# Side-chain replacements in an antibody Fv directed at the Inhibitor I9 domain of SBT3.1

The surface covered by the binder lay across helices and loops of the Inhibitor I9 domain of subtilisin-like protease SBT3.1 from Arabidopsis thaliana. It included a loop bearing histidine, proline and glutamate, with lysines close by. All structures and changes in binding described here were computed, and none was measured.

Target sequence: VYIFYLGERKHDDPNLVTQSHLEILKSVLGSEEATNKSMVYSYHHGFSGFAAKLKPAEAEKLKKHPEVIILLENRK

Starting Fv: VH: EVQLVQSGAEVKKPGSSVKVSCKASGGIFRLFAISWVRQAPGQGLEWMGVIDLLKGYTDYAQKFQGRVTITADESTSTAYMELSSLRSEDTAVYYCARGTEDSPRGSFAYWGQGTLVTVSS VL: NFMLTQPHSVSESPGKTVTISCTRSSGSIGSSKVQWYQQRPGSAPTTVIYRNNKRPSGVPDRFSGSIDSSSNSASLTISGLKTEDEADYYCQSYDSSTAEFVFGGGTKLTVL

This is the structural model for those sequences.
Amino acid sequence: VYIFYLGERKHDDPNLVTQSHLEILKSVLGSEEATNKSMVYSYHHGFSGFAAKLKPAEAEKLKKHPEVIILLENRK
Amino acid sequence: EVQLVQSGAEVKKPGSSVKVSCKASGGIFRLFAISWVRQAPGQGLEWMGVIDLLKGYTDYAQKFQGRVTITADESTSTAYMELSSLRSEDTAVYYCARGTEDSPRGSFAYWGQGTLVTVSS
Amino acid sequence: NFMLTQPHSVSESPGKTVTISCTRSSGSIGSSKVQWYQQRPGSAPTTVIYRNNKRPSGVPDRFSGSIDSSSNSASLTISGLKTEDEADYYCQSYDSSTAEFVFGGGTKLTVL
Repeated sequence: VYIFYLGERKHDDPNLVTQSHLEILKSVLGSEEATNKSMVYSYHHGFSGFAAKLKPAEAEKLKKHPEVIILLENRK
Repeated sequence: EVQLVQSGAEVKKPGSSVKVSCKASGGIFRLFAISWVRQAPGQGLEWMGVIDLLKGYTDYAQKFQGRVTITADESTSTAYMELSSLRSEDTAVYYCARGTEDSPRGSFAYWGQGTLVTVSS
Repeated sequence: NFMLTQPHSVSESPGKTVTISCTRSSGSIGSSKVQWYQQRPGSAPTTVIYRNNKRPSGVPDRFSGSIDSSSNSASLTISGLKTEDEADYYCQSYDSSTAEFVFGGGTKLTVL
């Protein structure tokens, strides 16, 4: 499980914040089904970030995504 | 405030290489990705590649893969772009660009003044 | 990978409103943020919109950006057109499948 920090929230509505995380994750995984199975948690209180179950290669692509500030944690 | 200052214009022969520098001031150098973008005369903008010291990677557009090398020197807050095997179609203005604190990697908020590279025989 | 398609040129009279479109050819426009750059002849580009709809400090509020998921496009809207707005405008986004930034082909805005 990998945790990605995206900085401060860009929406007050937590559903919009979570939707933005799903769009970022989908941009790497390619399908809504894969995205839903991969998403572990969407952080939308205080800061923006998400945790996902990913292969190492997928995590490296997400690390490069412009919206990702940094990979915070790599948990198995 | 934030400034990106590039090295001066260059005239090059086909088959040679050019190395353009981009000295950044304002902010902590490693926190921002530095991209290189070129523009041929009368043409649009073309992204060449990026260096991201914080995330620890360098990537290149596939078009330039194998000919472009982007590096940085943290001690001088300077990024470099080197393009090899130059051809006449590489004649262009070369820009470096950086994001903001709000968008440090996704946008090109600050641009260098541009470096004209002319490739002629 | 995808392309960003812009009209080659648009024109409008001072004081009026113009909208410049930026259509993404494949994948969702919403998967990445869209930026807009203004470039006057002989000058480096400057940012007028970033992250879809945000204005940098110093950019007038008559510049606005929007996203339309149904047409898979972004738009730059300039109201109250001034002659100083005459420039080339580029949209830009990110392709996460190739890890490349993508620019639109550019739009020449003429203010008559």

Binder residues carry H: for the heavy chain or L: for the light chain, while target residues have no prefix. Numbering is sequential along each chain. Each variant was built on the running best and succeeded it only if predicted to bind better.

## 1. L:K33Y

In the starting design, L:Lys33 of CDR-L1 rested against Glu67. The L:K33Y variant seemed, in the prediction, to bind about as strongly as the running best and was not kept. Tyrosine also lay against Glu67, suggesting that this contact did not require a positive charge.

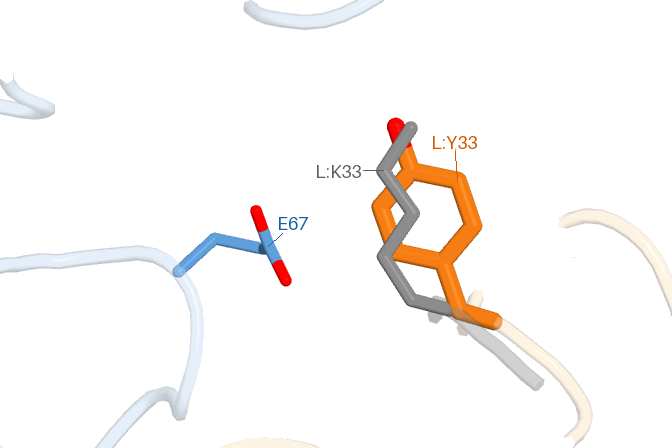
L:K33Y beside Glu67, with the old side chain in gray, the new one in orange and the target in blue. Throughout, dashed lines are the polar contacts of just the one model drawn; the text follows the consensus of the predictions, so the two can differ.

## 2. L:G30I + L:S96A

L:Gly30 of CDR-L1 only grazed Glu23, while L:Ser96 of CDR-L3 hydrogen-bonded to Ser27. Carrying L:G30I + L:S96A, the binder was predicted to attach more firmly, and both replacements were kept.

Isoleucine lay along the helix at Gln19 and Glu23, and alanine touched Ser27 without the hydrogen bond. Added packing on the helix plausibly outweighed that loss, although neither replacement was tested alone.

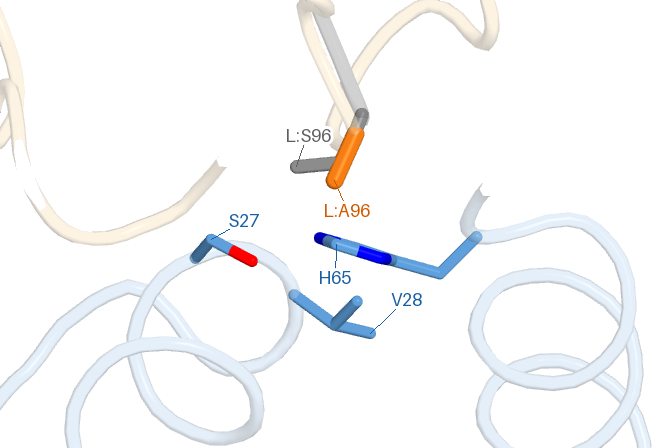
L:S96A with Ser27, Val28 and His65 of the target.

## 3. L:Y94L

The ring of L:Tyr94 in CDR-L3 sat against His65 and Pro66. On making L:Y94L, predicted binding went down sharply, and tyrosine was retained. The binder could not be placed reliably on the target. Branched leucine probably could not reproduce the flat face that tyrosine offered these two rings.

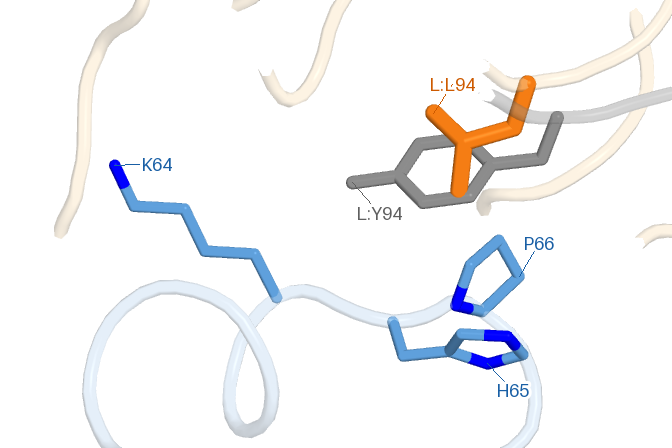
L:Y94L with Lys64, His65 and Pro66 of the target.

## 4. H:L54I

H:Leu54 of CDR-H2 made no lasting contact with the target. The likely effect of H:L54I, as modelled, was neither stronger nor weaker binding, so leucine stayed. Isoleucine found no steady partner either, which presumably explained the indifference.

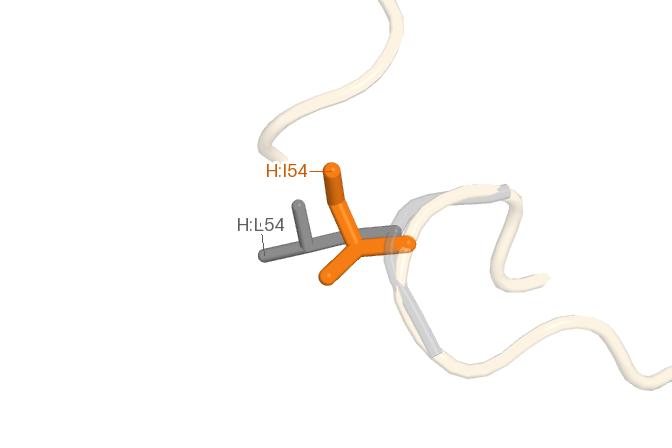
H:L54I, with no target residue near enough to be drawn.

## 5. H:S103A + L:S31Q

H:Ser103 of CDR-H3 had no consistent target contact. L:Ser31 of CDR-L1 touched Glu23 and bonded to His65 through its own backbone. With H:S103A + L:S31Q, the modelled hold on the target tightened, and the pair was carried forward.

Glutamine kept the backbone bond, hydrogen-bonded to Glu23 and reached Ser27, while neighbouring L:Ser32 gained a hydrogen bond to His65. H:Ala103 remained unengaged. The reach of glutamine was the likelier explanation, but its contribution was not isolated.

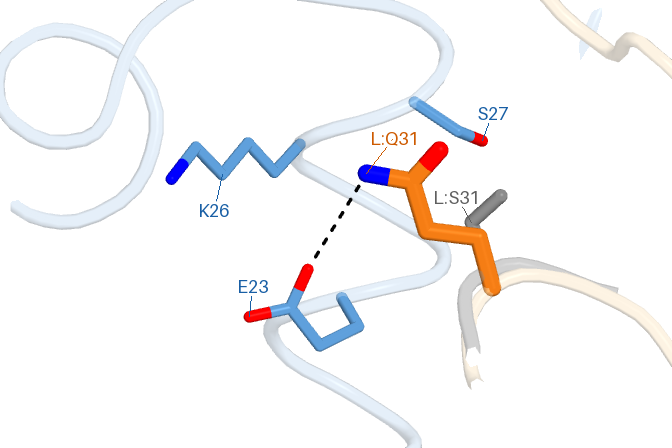
L:S31Q with Glu23, Lys26 and Ser27 of the target.

## 6. L:Q31S + L:A96S

L:Gln31 spanned Glu23 and Ser27, and L:Ala96 touched Ser27. For L:Q31S + L:A96S, which restored both serines, the model expected binding to fall, and the running best stood.

L:Ser96 regained its hydrogen bond to Ser27, but the bonds from L:Gln31 to Glu23 and from L:Ser32 to His65 disappeared. The recovered bond apparently did not compensate for the losses in CDR-L1.

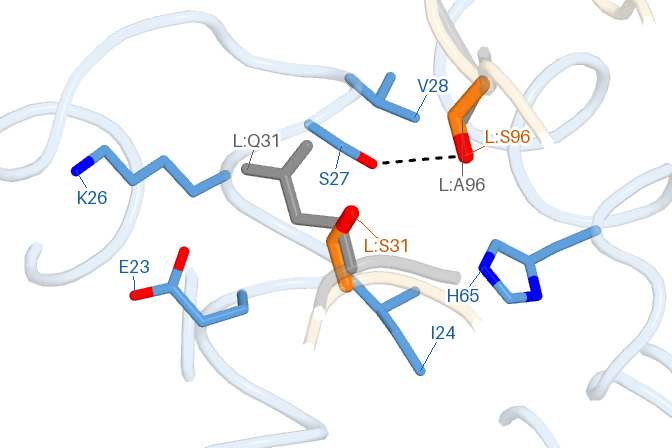
L:Q31S + L:A96S with target residues including Glu23, Ser27 and His65.

## 7. L:S32Q

L:Ser32 of CDR-L1 hydrogen-bonded to His65. The L:S32Q variant appeared in the model to bind less strongly than the running best and was discarded.

Glutamine bonded to both Ser27 and His65, but L:Ile30 left Gln19 and Glu23, and L:Gln31 lost its bond to Glu23. The larger side chain may have made its contacts by displacing its neighbours.

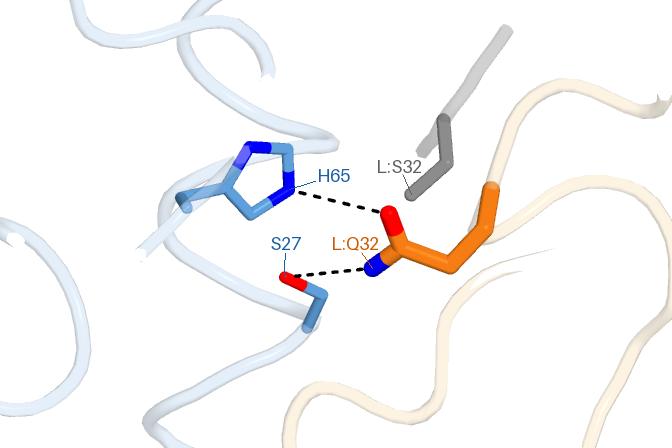
L:S32Q with Ser27 and His65 of the target.

## 8. L:K33Y

L:Lys33 still leaned on Glu67, now within an altered CDR-L1. Carrying L:K33Y, the binder was expected to attach with about equal firmness, and lysine remained.

Tyrosine touched Lys10 and Glu67, and its backbone bonded to Glu67. However, the salt bridge from L:Arg51 to Glu67 and the bond from L:Gln31 to Glu23 were lost, so gains and losses may have cancelled.

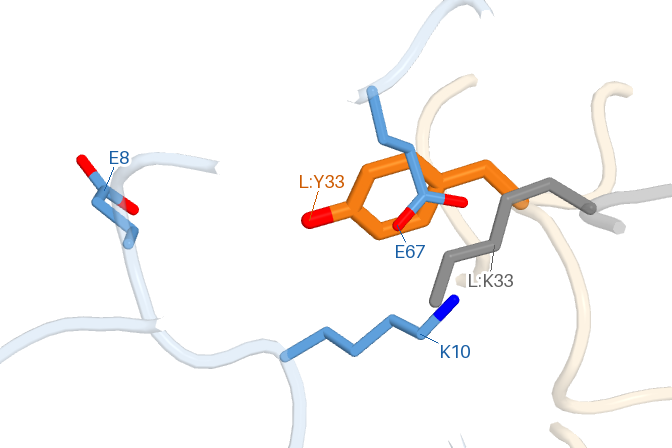
L:K33Y with Glu8, Lys10 and Glu67 of the target.

## 9. H:D59Q + L:S32T

H:Asp59 of CDR-H2 formed a salt bridge with Lys64, and L:Ser32 bonded to His65. Under H:D59Q + L:S32T, computed binding went down, and neither replacement was kept.

Glutamine offered Lys64 a hydrogen bond in place of the charge pair, and threonine scarcely met His65. L:Ile30 and L:Gln31 also lost helix contacts. Either the missing charge or the added branch could have been responsible.

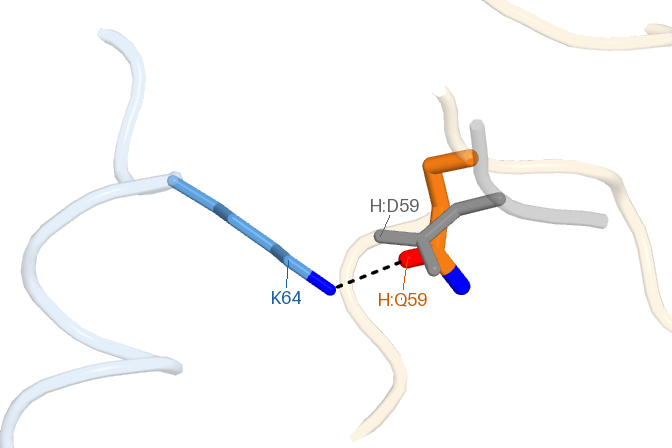
H:D59Q with Lys64 of the target.

## 10. H:D59G

Here H:Asp59, the partner of Lys64, was replaced alone. The predicted effect of H:D59G was weaker binding, and aspartate was retained.

Glycine made no stable target contact. Both replacements at this position removed the salt bridge, consistent with a need for negative charge, although glycine may also have loosened the backbone.

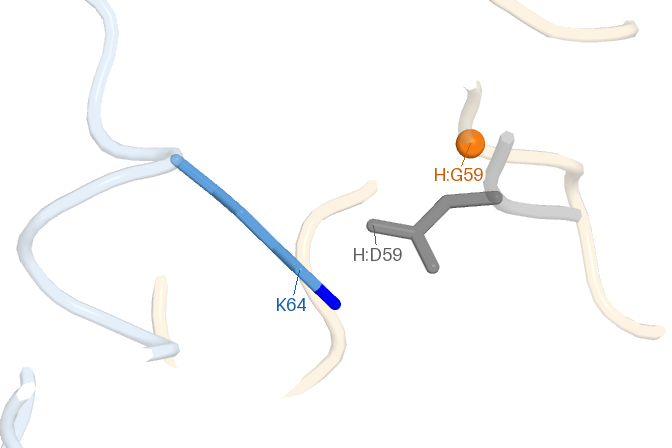
H:D59G with Lys64 of the target.

## 11. L:Y94M

L:Tyr94 lay against His65 and Pro66 in the running best. With L:Y94M, the predicted hold loosened greatly, and the variant was dropped. No dependable bound arrangement emerged. Methionine is hydrophobic but flexible, which suggested that hydrophobicity alone was insufficient here.

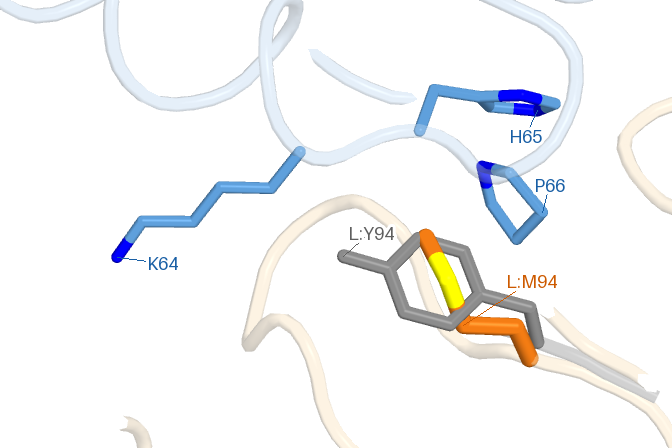
L:Y94M with Lys64, His65 and Pro66 of the target.

## 12. L:Y94Q

The same tyrosine over His65 and Pro66 was next exchanged for glutamine. For L:Y94Q, the model expected binding to fall steeply, and tyrosine stayed. The complex was too uncertain to assign contacts. A polar amide was presumably a poor substitute for the ring surface.

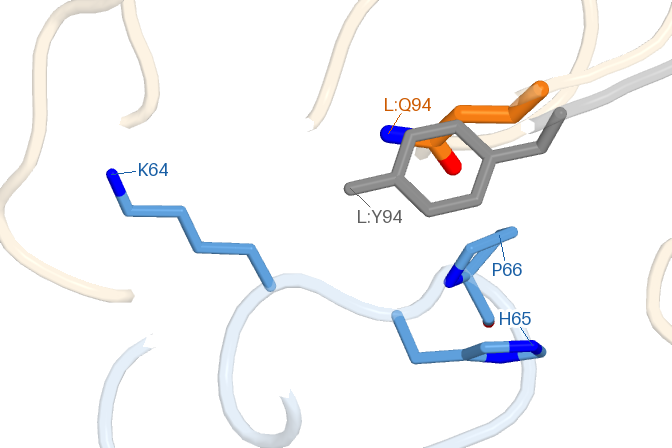
L:Y94Q with Lys64, His65 and Pro66 of the target.

## 13. L:Y94W

Tryptophan then took the place of L:Tyr94 against His65 and Pro66. The L:Y94W variant seemed by computation to bind less strongly than the running best and was set aside, though the loss was smaller than with the nonaromatic residues.

The indole contacted Lys64, His65 and Pro66, but L:Ile30 lost Gln19 and L:Gln31 lost Glu23. An aromatic face probably preserved the docking, while its extra bulk disturbed CDR-L1.

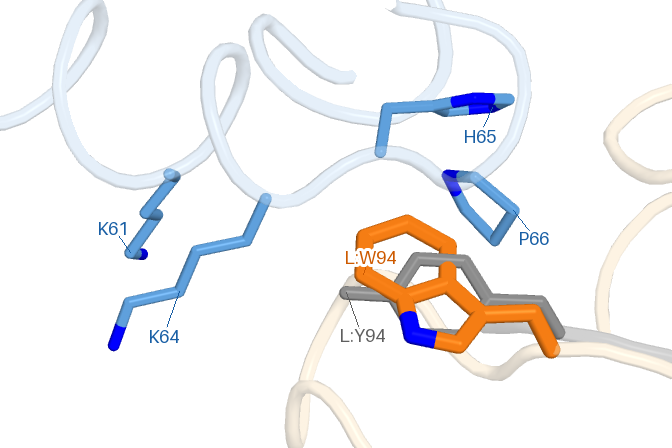
L:Y94W with Lys61, Lys64, His65 and Pro66 of the target.

## 14. L:K33A

L:Lys33, resting on Glu67, was shortened to alanine. Carrying L:K33A, the binder was predicted to attach more firmly and became the running best.

The alanine backbone bonded to Glu67, L:Ile30 reached Ser20 and L:Gln31 reached Ile24. The salt bridge from L:Arg51 to Glu67 and the bond from L:Gln31 to Glu23 were lost. Tyrosine had also removed the charge and produced many of these changes without benefit, so small size probably mattered, perhaps by letting the loop settle closer.

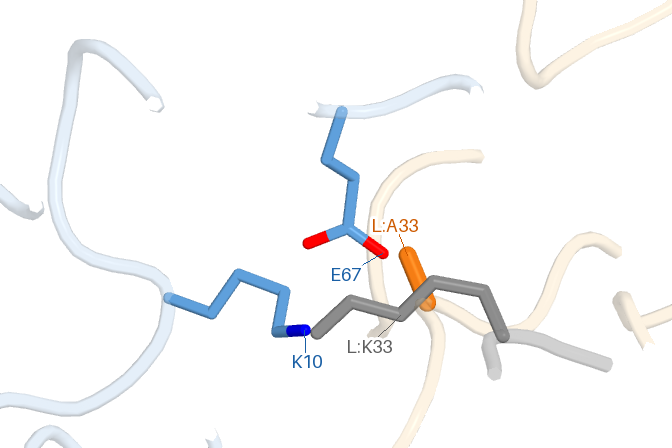
L:K33A with Lys10 and Glu67 of the target.

## 15. L:R51H

L:Arg51 of CDR-L2 now hydrogen-bonded to the backbone of Glu8. With L:R51H, predicted binding went up, and the replacement was kept.

Histidine bonded to Glu8 and lay against Lys10. Around it, L:Asn52 bonded to the Lys10 backbone, L:Lys54 met Glu8 and framework residue L:Ile67 met His11. A shorter, largely neutral side chain probably suited the vicinity of Lys10 better than an arginine that no longer paired with Glu67.

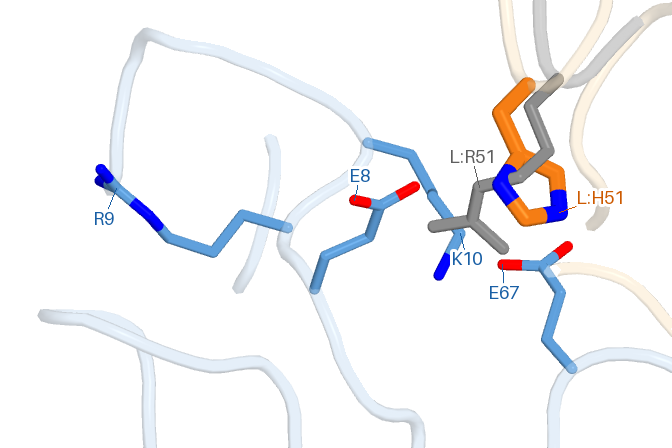
L:R51H with Glu8, Arg9, Lys10 and Glu67 of the target.

## The final design and the preferences of the target

Variant 15 was the best overall, carrying H:S103A + L:G30I + L:S31Q + L:K33A + L:R51H + L:S96A. It was predicted to bind far better than the starting Fv, with moderate confidence in the modelled interface.

Final Fv: VH: EVQLVQSGAEVKKPGSSVKVSCKASGGIFRLFAISWVRQAPGQGLEWMGVIDLLKGYTDYAQKFQGRVTITADESTSTAYMELSSLRSEDTAVYYCARGTEDAPRGSFAYWGQGTLVTVSS VL: NFMLTQPHSVSESPGKTVTISCTRSSGSIIQSAVQWYQQRPGSAPTTVIYHNNKRPSGVPDRFSGSIDSSSNSASLTISGLKTEDEADYYCQSYDASTAEFVFGGGTKLTVL

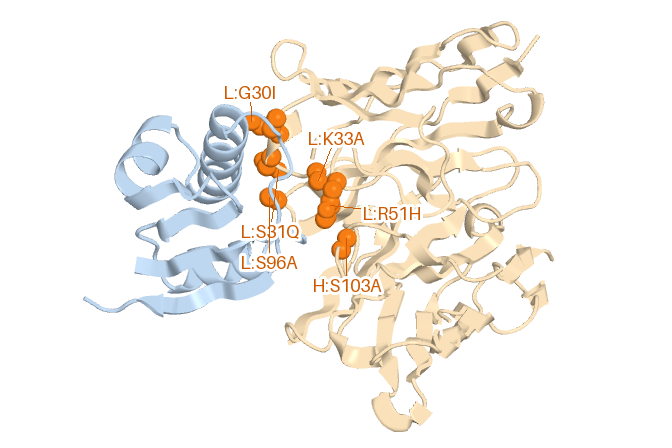
The final complex, with the target in pale blue, the binder in pale orange and the side chains that differ from the start as orange spheres.

The predictions most clearly favored L:Tyr94 against His65 and Pro66, where L:Phe101 and H:Arg105 also touched the proline. They favored an acidic H:Asp59 opposite Lys64, alongside the untested H:Lys55 and H:Tyr57, which bonded to the target backbone. Along the helix from Gln19 to Ile24, the preferred designs carried hydrophobic L:Ile30 and long, polar L:Gln31, although each arrived with another replacement. Beside His65 and Glu67 they carried small residues, L:Ser32 and L:Ala33, and near Glu8 and Lys10 the compact L:His51.

The predictions argued against removing or enlarging the ring of L:Tyr94, neutralizing H:Asp59, or adding bulk at L:Ser32. New local contacts did not help when L:Ile30 and L:Gln31 lost contacts with the helix and gained none in return.